The starting design is a 63-residue minibinder that lays two helices against a largely loop-built surface of N-(5'-phosphoribosyl)anthranilate isomerase from Caldivirga.

Target sequence: MTLLKVCGLTRRIDVEFIDKHADYAGFIIHSDVKTQRLLSPNEARDLASTLSKAKPVAVVRGLGLRDAVELATGLGFPILQYHGVVNVDEYLSGQGNINLAPVIEYSDDSTVVKTIEEYLTMSNVEYILIDAPKAGYRLFEYGLKIPLSIIRRVVGLSRIGVAGGIGPGNVKFIIKYNPFLIDVNSGVESSPGVKDWRLIMEVVKVIKGEGAP

Starting binder sequence: MTKEEIAEQLEKLLRFFASEFEKMVKEGASVDELEAHIRGARANLYEFFEEAEMALEEIKKNS

Structure prediction before any mutation:
Amino acid sequence: MTLLKVCGLTRRIDVEFIDKHADYAGFIIHSDVKTQRLLSPNEARDLASTLSKAKPVAVVRGLGLRDAVELATGLGFPILQYHGVVNVDEYLSGQGNINLAPVIEYSDDSTVVKTIEEYLTMSNVEYILIDAPKAGYRLFEYGLKIPLSIIRRVVGLSRIGVAGGIGPGNVKFIIKYNPFLIDVNSGVESSPGVKDWRLIMEVVKVIKGEGAP
Amino acid sequence: MTKEEIAEQLEKLLRFFASEFEKMVKEGASVDELEAHIRGARANLYEFFEEAEMALEEIKKNS
């Protein structure tokens, strides 16, 4: 059954809501690009501490892997979603007590598949996430920010998640491929950093009910 | 994004949501389903406009 991650959480009421419905809860604690979903370390720790069911995920962009691991573990996160290229030697030598969720920004199908193959050789990987690049903006089928072709290419691989413009209007076109994880952020918001619970429940309905295999 | 890409991606996004809405109506989607589509379209457009504004600001900075 496909897992659900809700990322970019900023409000306690949203965290408490998604704890009942999501498998992962994402908190952006560092970013070298502007985002209204960025939390201070204390805010992220406080919000993550309210979860009882969903696993908290620290999301980091714009740091080297060792610094990102130090930041996330210092705040008590069990999972680091890392927006950056992972050097396998650096990962093996300095990972600490945290599971890694590396992000691959989509460029082309063959490059993404090659990177997935490299990352699957590492231990303690929670999931690998295919996401839209932060530079540039390109729409593919159904308003998605990654193409269906890469989603089809990763069918049958374990621990490969998909993100990029996913919401109630297009999740139905993805779920039939039964990905390990679907990650939603802006596509289920009423405004940046504010989750729309009705939109989340429409996604949940597709993933956990009518759209699930 | 360039200025031309902003125009192209906006058109693609609007075309998708409009055509999907029309299809949903023809297929007898409930009012609740249609509302969810509209709310989801609003969320995607909000993100697009935010990204377009950032792109335009970057263009100003480099001009």
């Amino acid at each position: 059954m496909t897992l659900l991650k809700v990322c970019g959480l900023t409000r306690r009421i949203d965290v408490e809501f998604i704890d009942k419905h999501a498998d992962y809860a994402g908190f952006i604690i560092h970013s070298d690009v502007k985002t209204q979903r960025l939390l201070s370390p204390n805010e992220a720790r406080d919000l993550a501490s309210t979860l009882s069911k969903a696993k908290p995920v620290a999301v980091v962009r714009g740091l080297g892997l060792r610094d990102a691991v130090e930041l996330a573990t210092g705040l008590g996160f069990p999972i680091l979603q890392y927006h950056g290229v992972v050097n396998v030697d650096e990962y093996l030598s300095g990972q600490g007590n945290i599971n890694l969720a590396p992000v691959i920004e989509y460029s082309d199908d063959s490059t993404v598949v090659k990177t997935i193959e490299e990352y699957l050789t590492m231990s303690n990987v929670e999931y690998i996430l295919i996401d839209a690049p932060k530079a540039g903006y390109r729409l593919f089928e159904y308003g998605l920010k990654i193409p269906l072709s890469i989603i089809r290419r990763v069918v049958g691989l374990s621990r490969i998640g998909v993100a990029g413009g996913i919401g109630p209007g297009n999740v139905k076109f993805i779920i039939k491929y039964n990905p390990f994880l679907i990650d939603v952020n802006s596509g289920v918001e009423s405004s940046p950093g504010v989750k729309d619970w009705r939109l989340i429940m429409e996604v949940v309905k597709v993933i956990k009910g009518e759209g699930a295999p | 994004m360039t200025k031309e890409e902003i125009a192209e991606q906006l058109e693609k996004l609007l075309r998708f949501f409009a055509s999907e809405f029309e299809k949903m109506v023809k297929e007898g989607a409930s009012v609740d389903e249609l509302e969810a589509h509209i709310r989801g379209a609003r969320a995607n457009l909000y993100e697009f406009f935010e990204e377009a504004e950032m792109a335009l600001e970057e263009i100003k900075k480099n001009s």

The binder's first helix runs past target Tyr137, Leu139 and Tyr142 to Lys172 and Phe173. Its second stretches from target Arg198 and Glu202, across Gly187, to Lys145 and Tyr137. Nothing here is measured in a lab: every structure and every effect is a computed prediction. Each design makes one replacement in the incumbent, the best binder so far.

## Design 1: position 9

With glutamine 9 to aspartate, is binding to the target tightened or loosened?

Tightened, by the prediction, and this design becomes the incumbent. On the first helix, Gln9 rests against target Tyr137 and hydrogen-bonds to the Leu139 backbone. Asp9 keeps that bond, trades Tyr137 for packing against target Arg138 and Leu139, and forms a salt bridge with Arg138. Binder Glu5 and Glu8 also pair with that arginine, so an acidic cluster around its positive charge plausibly outweighs some packing lost elsewhere.

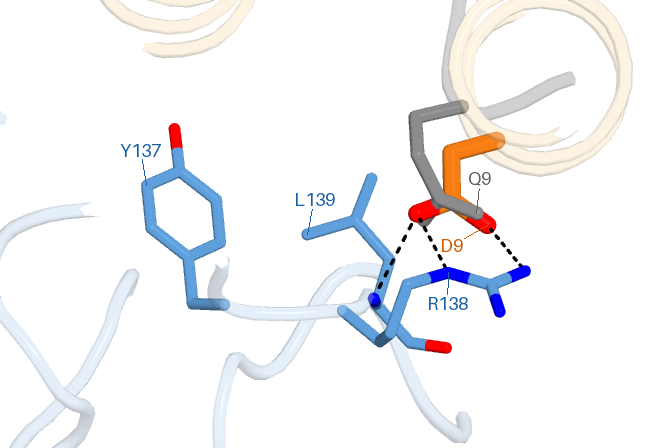
Glutamine 9 to aspartate, with the old side chain gray, the new one orange, and target Tyr137, Arg138 and Leu139 blue. Dashes in these pictures mark polar contacts in a single prediction; the text follows the consensus of the predictions, so the two can differ.

## Design 2: position 51

Rank glutamate 51 to aspartate against the incumbent: which binds the target more strongly?

The variant is predicted to be far stronger, and Asp51 is carried forward. On the second helix, Glu51 touches target Ala135 and Tyr137 and hydrogen-bonds to the Gly136 backbone. Asp51 stays against Tyr137, hydrogen-bonds to it and gains a salt bridge with target Lys145. The shorter side chain seems to place the same charge better.

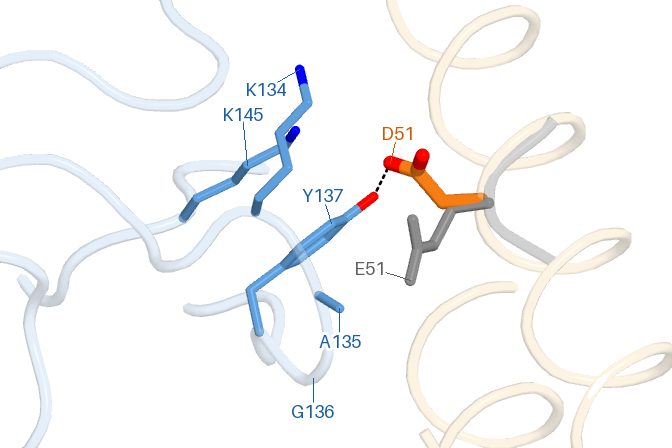
Glutamate 51 to aspartate near target Ala135, Gly136, Tyr137 and Lys145.

## Design 3: position 48

Does phenylalanine 48 to serine do anything to binding at all?

Yes, it greatly weakens predicted binding, so the incumbent stays. Phe48, on the second helix, lies against target Leu139, whereas Ser48 finds no lasting partner. The salt bridge from binder Glu35 to target Arg198 also disappears. A small polar side chain probably cannot cover the hydrophobic leucine as the ring does.

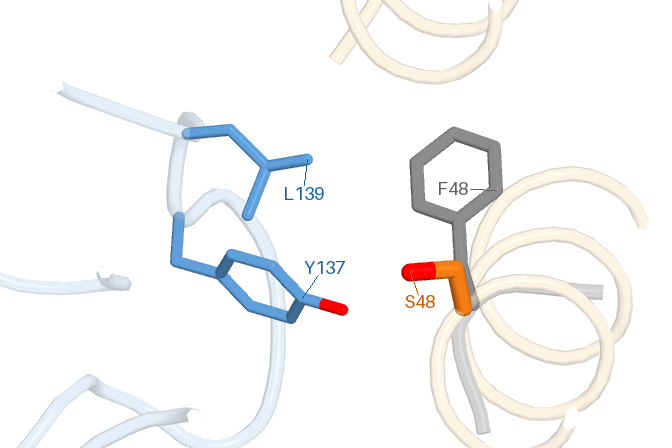
Phenylalanine 48 to serine beside target Tyr137 and Leu139.

## Design 4: position 48

Should phenylalanine 48 to asparagine be avoided?

Yes, modelled binding drops steeply, and Phe48 is retained. In place of the ring's packing against target Leu139, Asn48 only grazes that residue and Tyr137. Asparagine is larger than serine yet also fares badly, which suggests that the position needs hydrophobic bulk.

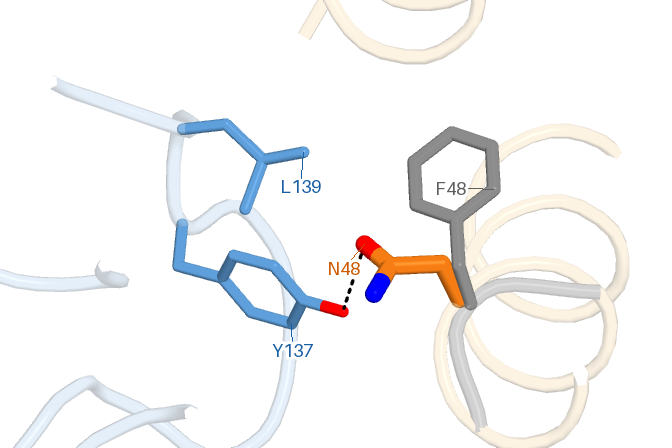
Phenylalanine 48 to asparagine beside target Tyr137 and Leu139.

## Design 5: position 36

Does alanine 36 to isoleucine tighten or loosen the hold on the target?

It tightens it greatly in the prediction, making this design the incumbent. Ala36, on the second helix, touches target Glu202. Ile36 keeps that contact and also reaches target Pro168. The branched hydrocarbon likely fills space beside the proline ring that a methyl group leaves empty.

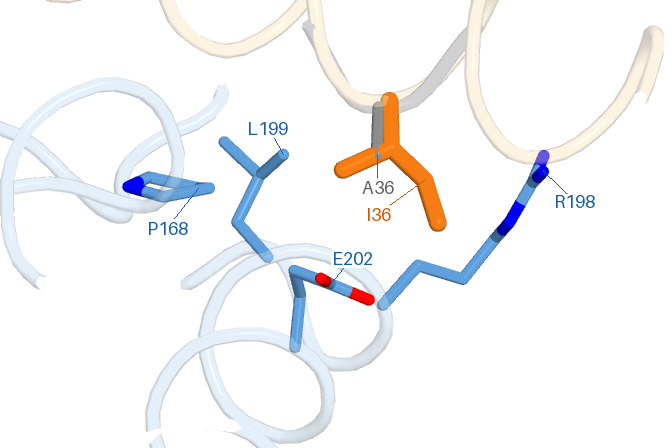
Alanine 36 to isoleucine among target Pro168, Arg198, Leu199 and Glu202.

## Design 6: position 43

Set alanine 43 to threonine against the incumbent: which binds more strongly?

The incumbent is computed to bind more strongly and keeps its place. Ala43, midway along the second helix, sits against target Gly187. Thr43 does too, and adds a hydrogen bond to the target's Glu189 backbone. However, binder Asn44, Glu47 and Asp51 lose contacts with target Gly165, Ser186 and Lys145, respectively. The extra bulk may nudge the helix out of position.

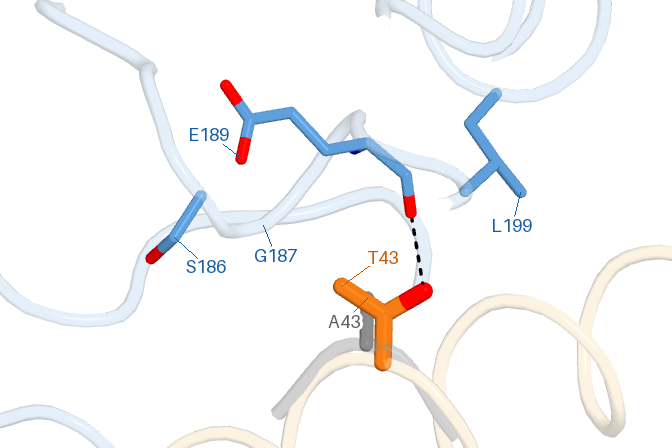
Alanine 43 to threonine near target Ser186, Gly187, Glu189 and Leu199.

## Design 7: position 58

Does glutamate 58 to aspartate affect binding at all?

Not really: it is predicted to be neutral and is not kept. Neither side chain, late in the second helix, makes a sustained contact with the target, so shortening it presumably leaves the interface alone.

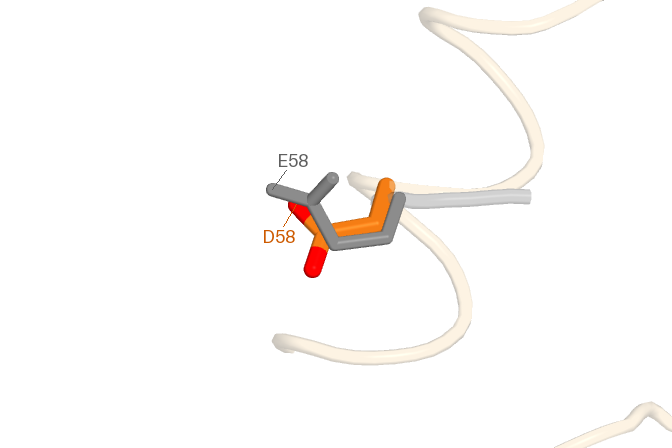
Glutamate 58 to aspartate, with no target residue near enough to draw.

## Design 8: position 43

Is alanine 43 to tyrosine a replacement to avoid?

Yes, predicted binding falls sharply, and Ala43 stays. Tyr43 exchanges alanine's contact with target Gly187 for a hydrogen bond to Arg37 and packing against Ser186 and the loop from Glu189 to Pro192. Meanwhile, binder Lys12 and Arg39 lose their packing against target Leu139 and Leu199, and binder Asn44 loses its bond to target Gly165. The ring may act as a wedge, making local contacts at the expense of the wider fit.

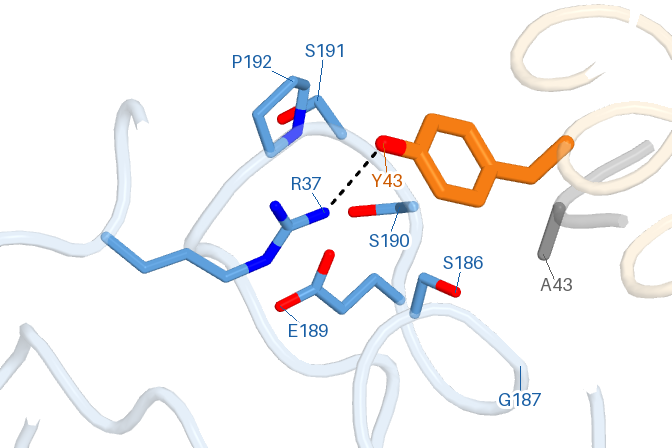
Alanine 43 to tyrosine among target Arg37, Ser186, Gly187 and Glu189 through Pro192.

## Design 9: position 47

With glutamate 47 to aspartate, is binding tightened or loosened?

Seemingly neither, going by the prediction, so the incumbent stands. Glu47, on the second helix, forms a salt bridge with target Lys145 and both touches and hydrogen-bonds to target Ser186. Asp47 gives up only the hydrogen bond, which appears dispensable here.

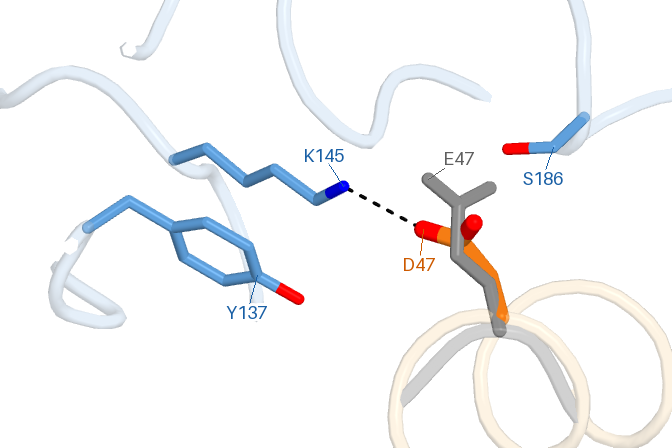
Glutamate 47 to aspartate near target Tyr137, Lys145 and Ser186.

## Design 10: position 5

Which binds the target more strongly, the design with glutamate 5 to glutamine or the incumbent?

Neither: their predicted binding looks equivalent, and Glu5 remains. Near the start of the first helix, Gln5 still leans on target Arg138 but lacks the charge for glutamate's salt bridge. Binder Glu8 and Asp9 continue to pair with that arginine, perhaps making a further acid redundant.

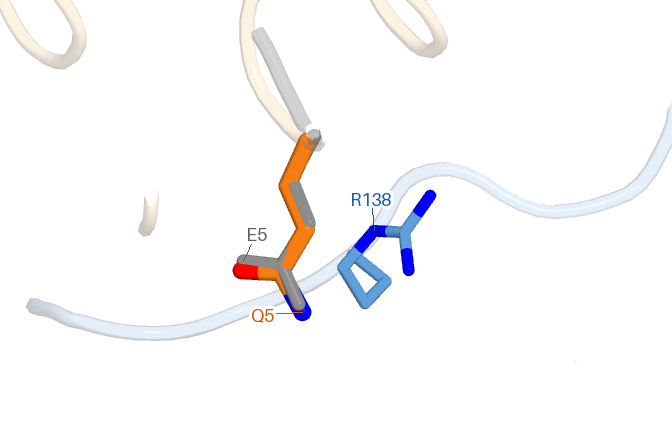
Glutamate 5 to glutamine beside target Arg138.

## Design 11: position 44

Does asparagine 44 to lysine make any difference to binding?

Yes, it weakens modelled binding and is set aside. From the second helix, Asn44 hydrogen-bonds to the backbone of target Gly165, while the longer Lys44 bonds to that of Gly143. Binder Lys12, Phe16 and Ile36 lose packing against target Leu139, Asn170 and Pro168, respectively. The short neutral amide probably seats the binder better than a long, positively charged side chain does.

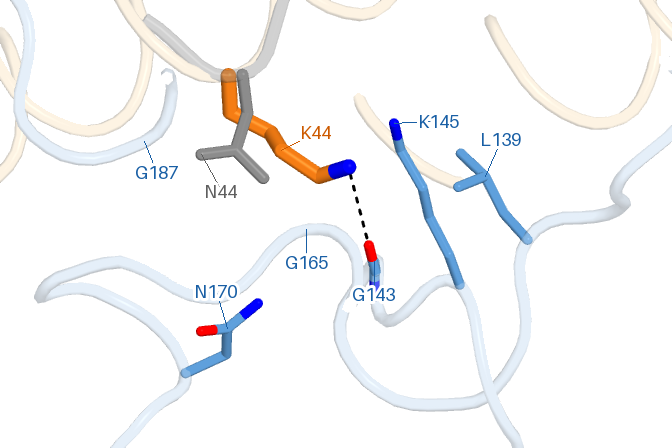
Asparagine 44 to lysine near target Gly143, Lys145, Gly165 and Asn170.

## Design 12: position 35

Should glutamate 35 to aspartate be avoided?

Not necessarily: it is computed to be neutral, though the incumbent stays. Either acid, early in the second helix, forms a salt bridge with target Arg198, suggesting some tolerance for length. Binder Arg39 loses its salt bridge with target Asp196, and the contacts do not explain why that costs so little.

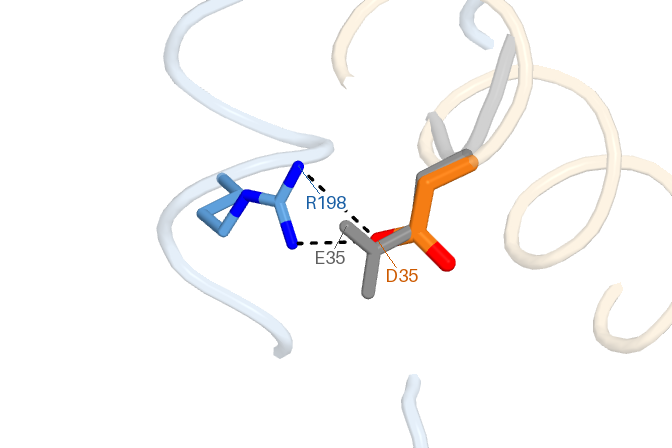
Glutamate 35 to aspartate beside target Arg198.

## Design 13: position 47

Is binding tighter or looser with glutamate 47 to serine?

Neither, as modelled, and Glu47 is retained. Ser47 hydrogen-bonds to target Ser186 but loses glutamate's packing there and its salt bridge with target Lys145. Taken with the aspartate design, this implies that no single contact at this position is essential, possibly because binder Asp51 also pairs with the lysine.

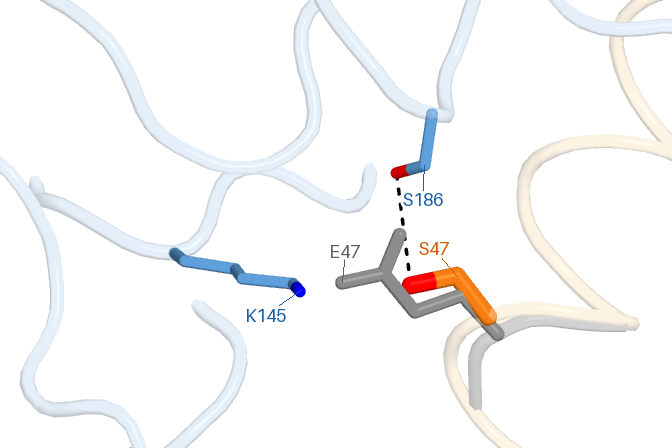
Glutamate 47 to serine near target Lys145 and Ser186.

## Design 14: position 43

Rank alanine 43 to glutamine against the incumbent: which is the stronger binder?

The incumbent is predicted to be much stronger and remains in place. Gln43 meets target Glu189 instead of Gly187, and binder Lys12, Arg39 and Asn44 lose the same contacts as with tyrosine. Branched, aromatic and flexible replacements all fare worse than alanine, pointing to a shortage of room.

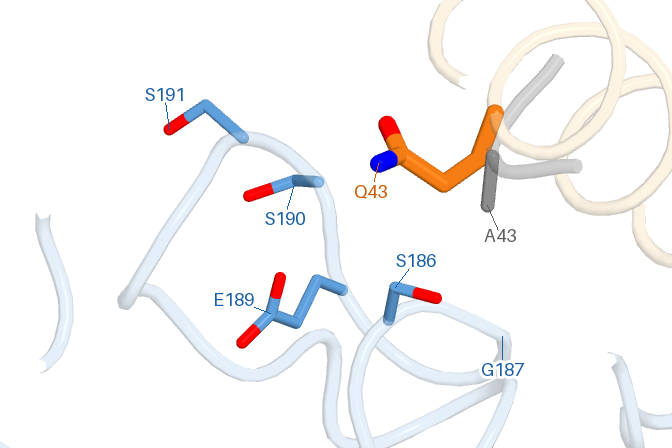
Alanine 43 to glutamine near target Ser186, Gly187 and Glu189 through Ser191.

## Design 15: position 46

Does tyrosine 46 to valine change binding at all?

Not really: predicted binding is about the same, and the incumbent stands. Tyr46, on the second helix, rests on target Pro192, which the smaller Val46 only brushes. That ring contact apparently contributes little.

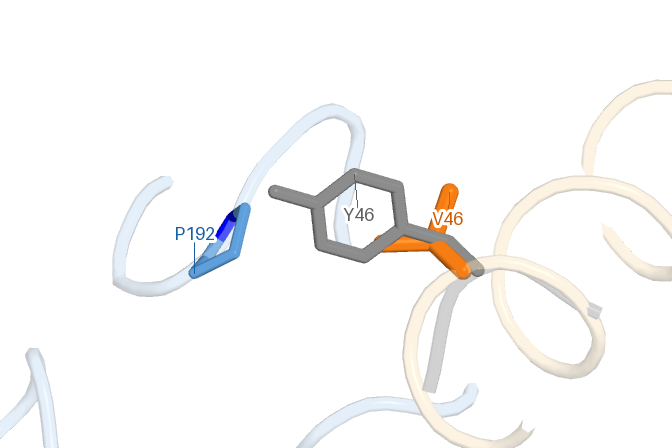
Tyrosine 46 to valine beside target Pro192.

## The best design and what the target favors

The best of the series is design 5, which combines glutamine 9 to aspartate, glutamate 51 to aspartate and alanine 36 to isoleucine. Its predicted binding is far stronger than that of the starting design, and its interface is modelled with confidence.

Final binder sequence: MTKEEIAEDLEKLLRFFASEFEKMVKEGASVDELEIHIRGARANLYEFFEDAEMALEEIKKNS

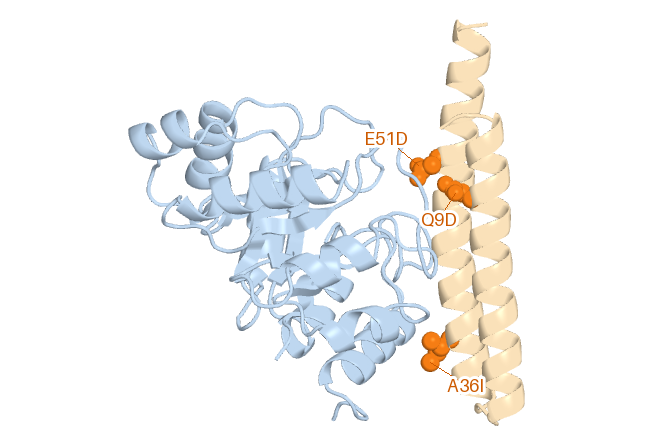
The whole final complex, with the target pale blue, the binder pale orange and the side chains that differ from the start as orange spheres.

The predictions favor short acidic side chains at binder positions 9 and 51, facing target Arg138 and Lys145. They also favor hydrophobic bulk at positions 36 and 48, with isoleucine against target Pro168 and phenylalanine against target Leu139. Where the second helix meets the target's Gly187 and Gly165, they prefer a small alanine at 43 and a hydrogen-bonding asparagine at 44.

Binder positions 5, 35, 46, 47 and 58 tolerate the single replacements tried, even some that remove a salt bridge. The replacements to avoid, by these predictions, are small polar residues at 48, lysine at 44 and side chains larger than alanine at 43, where new local contacts come with losses elsewhere in the interface.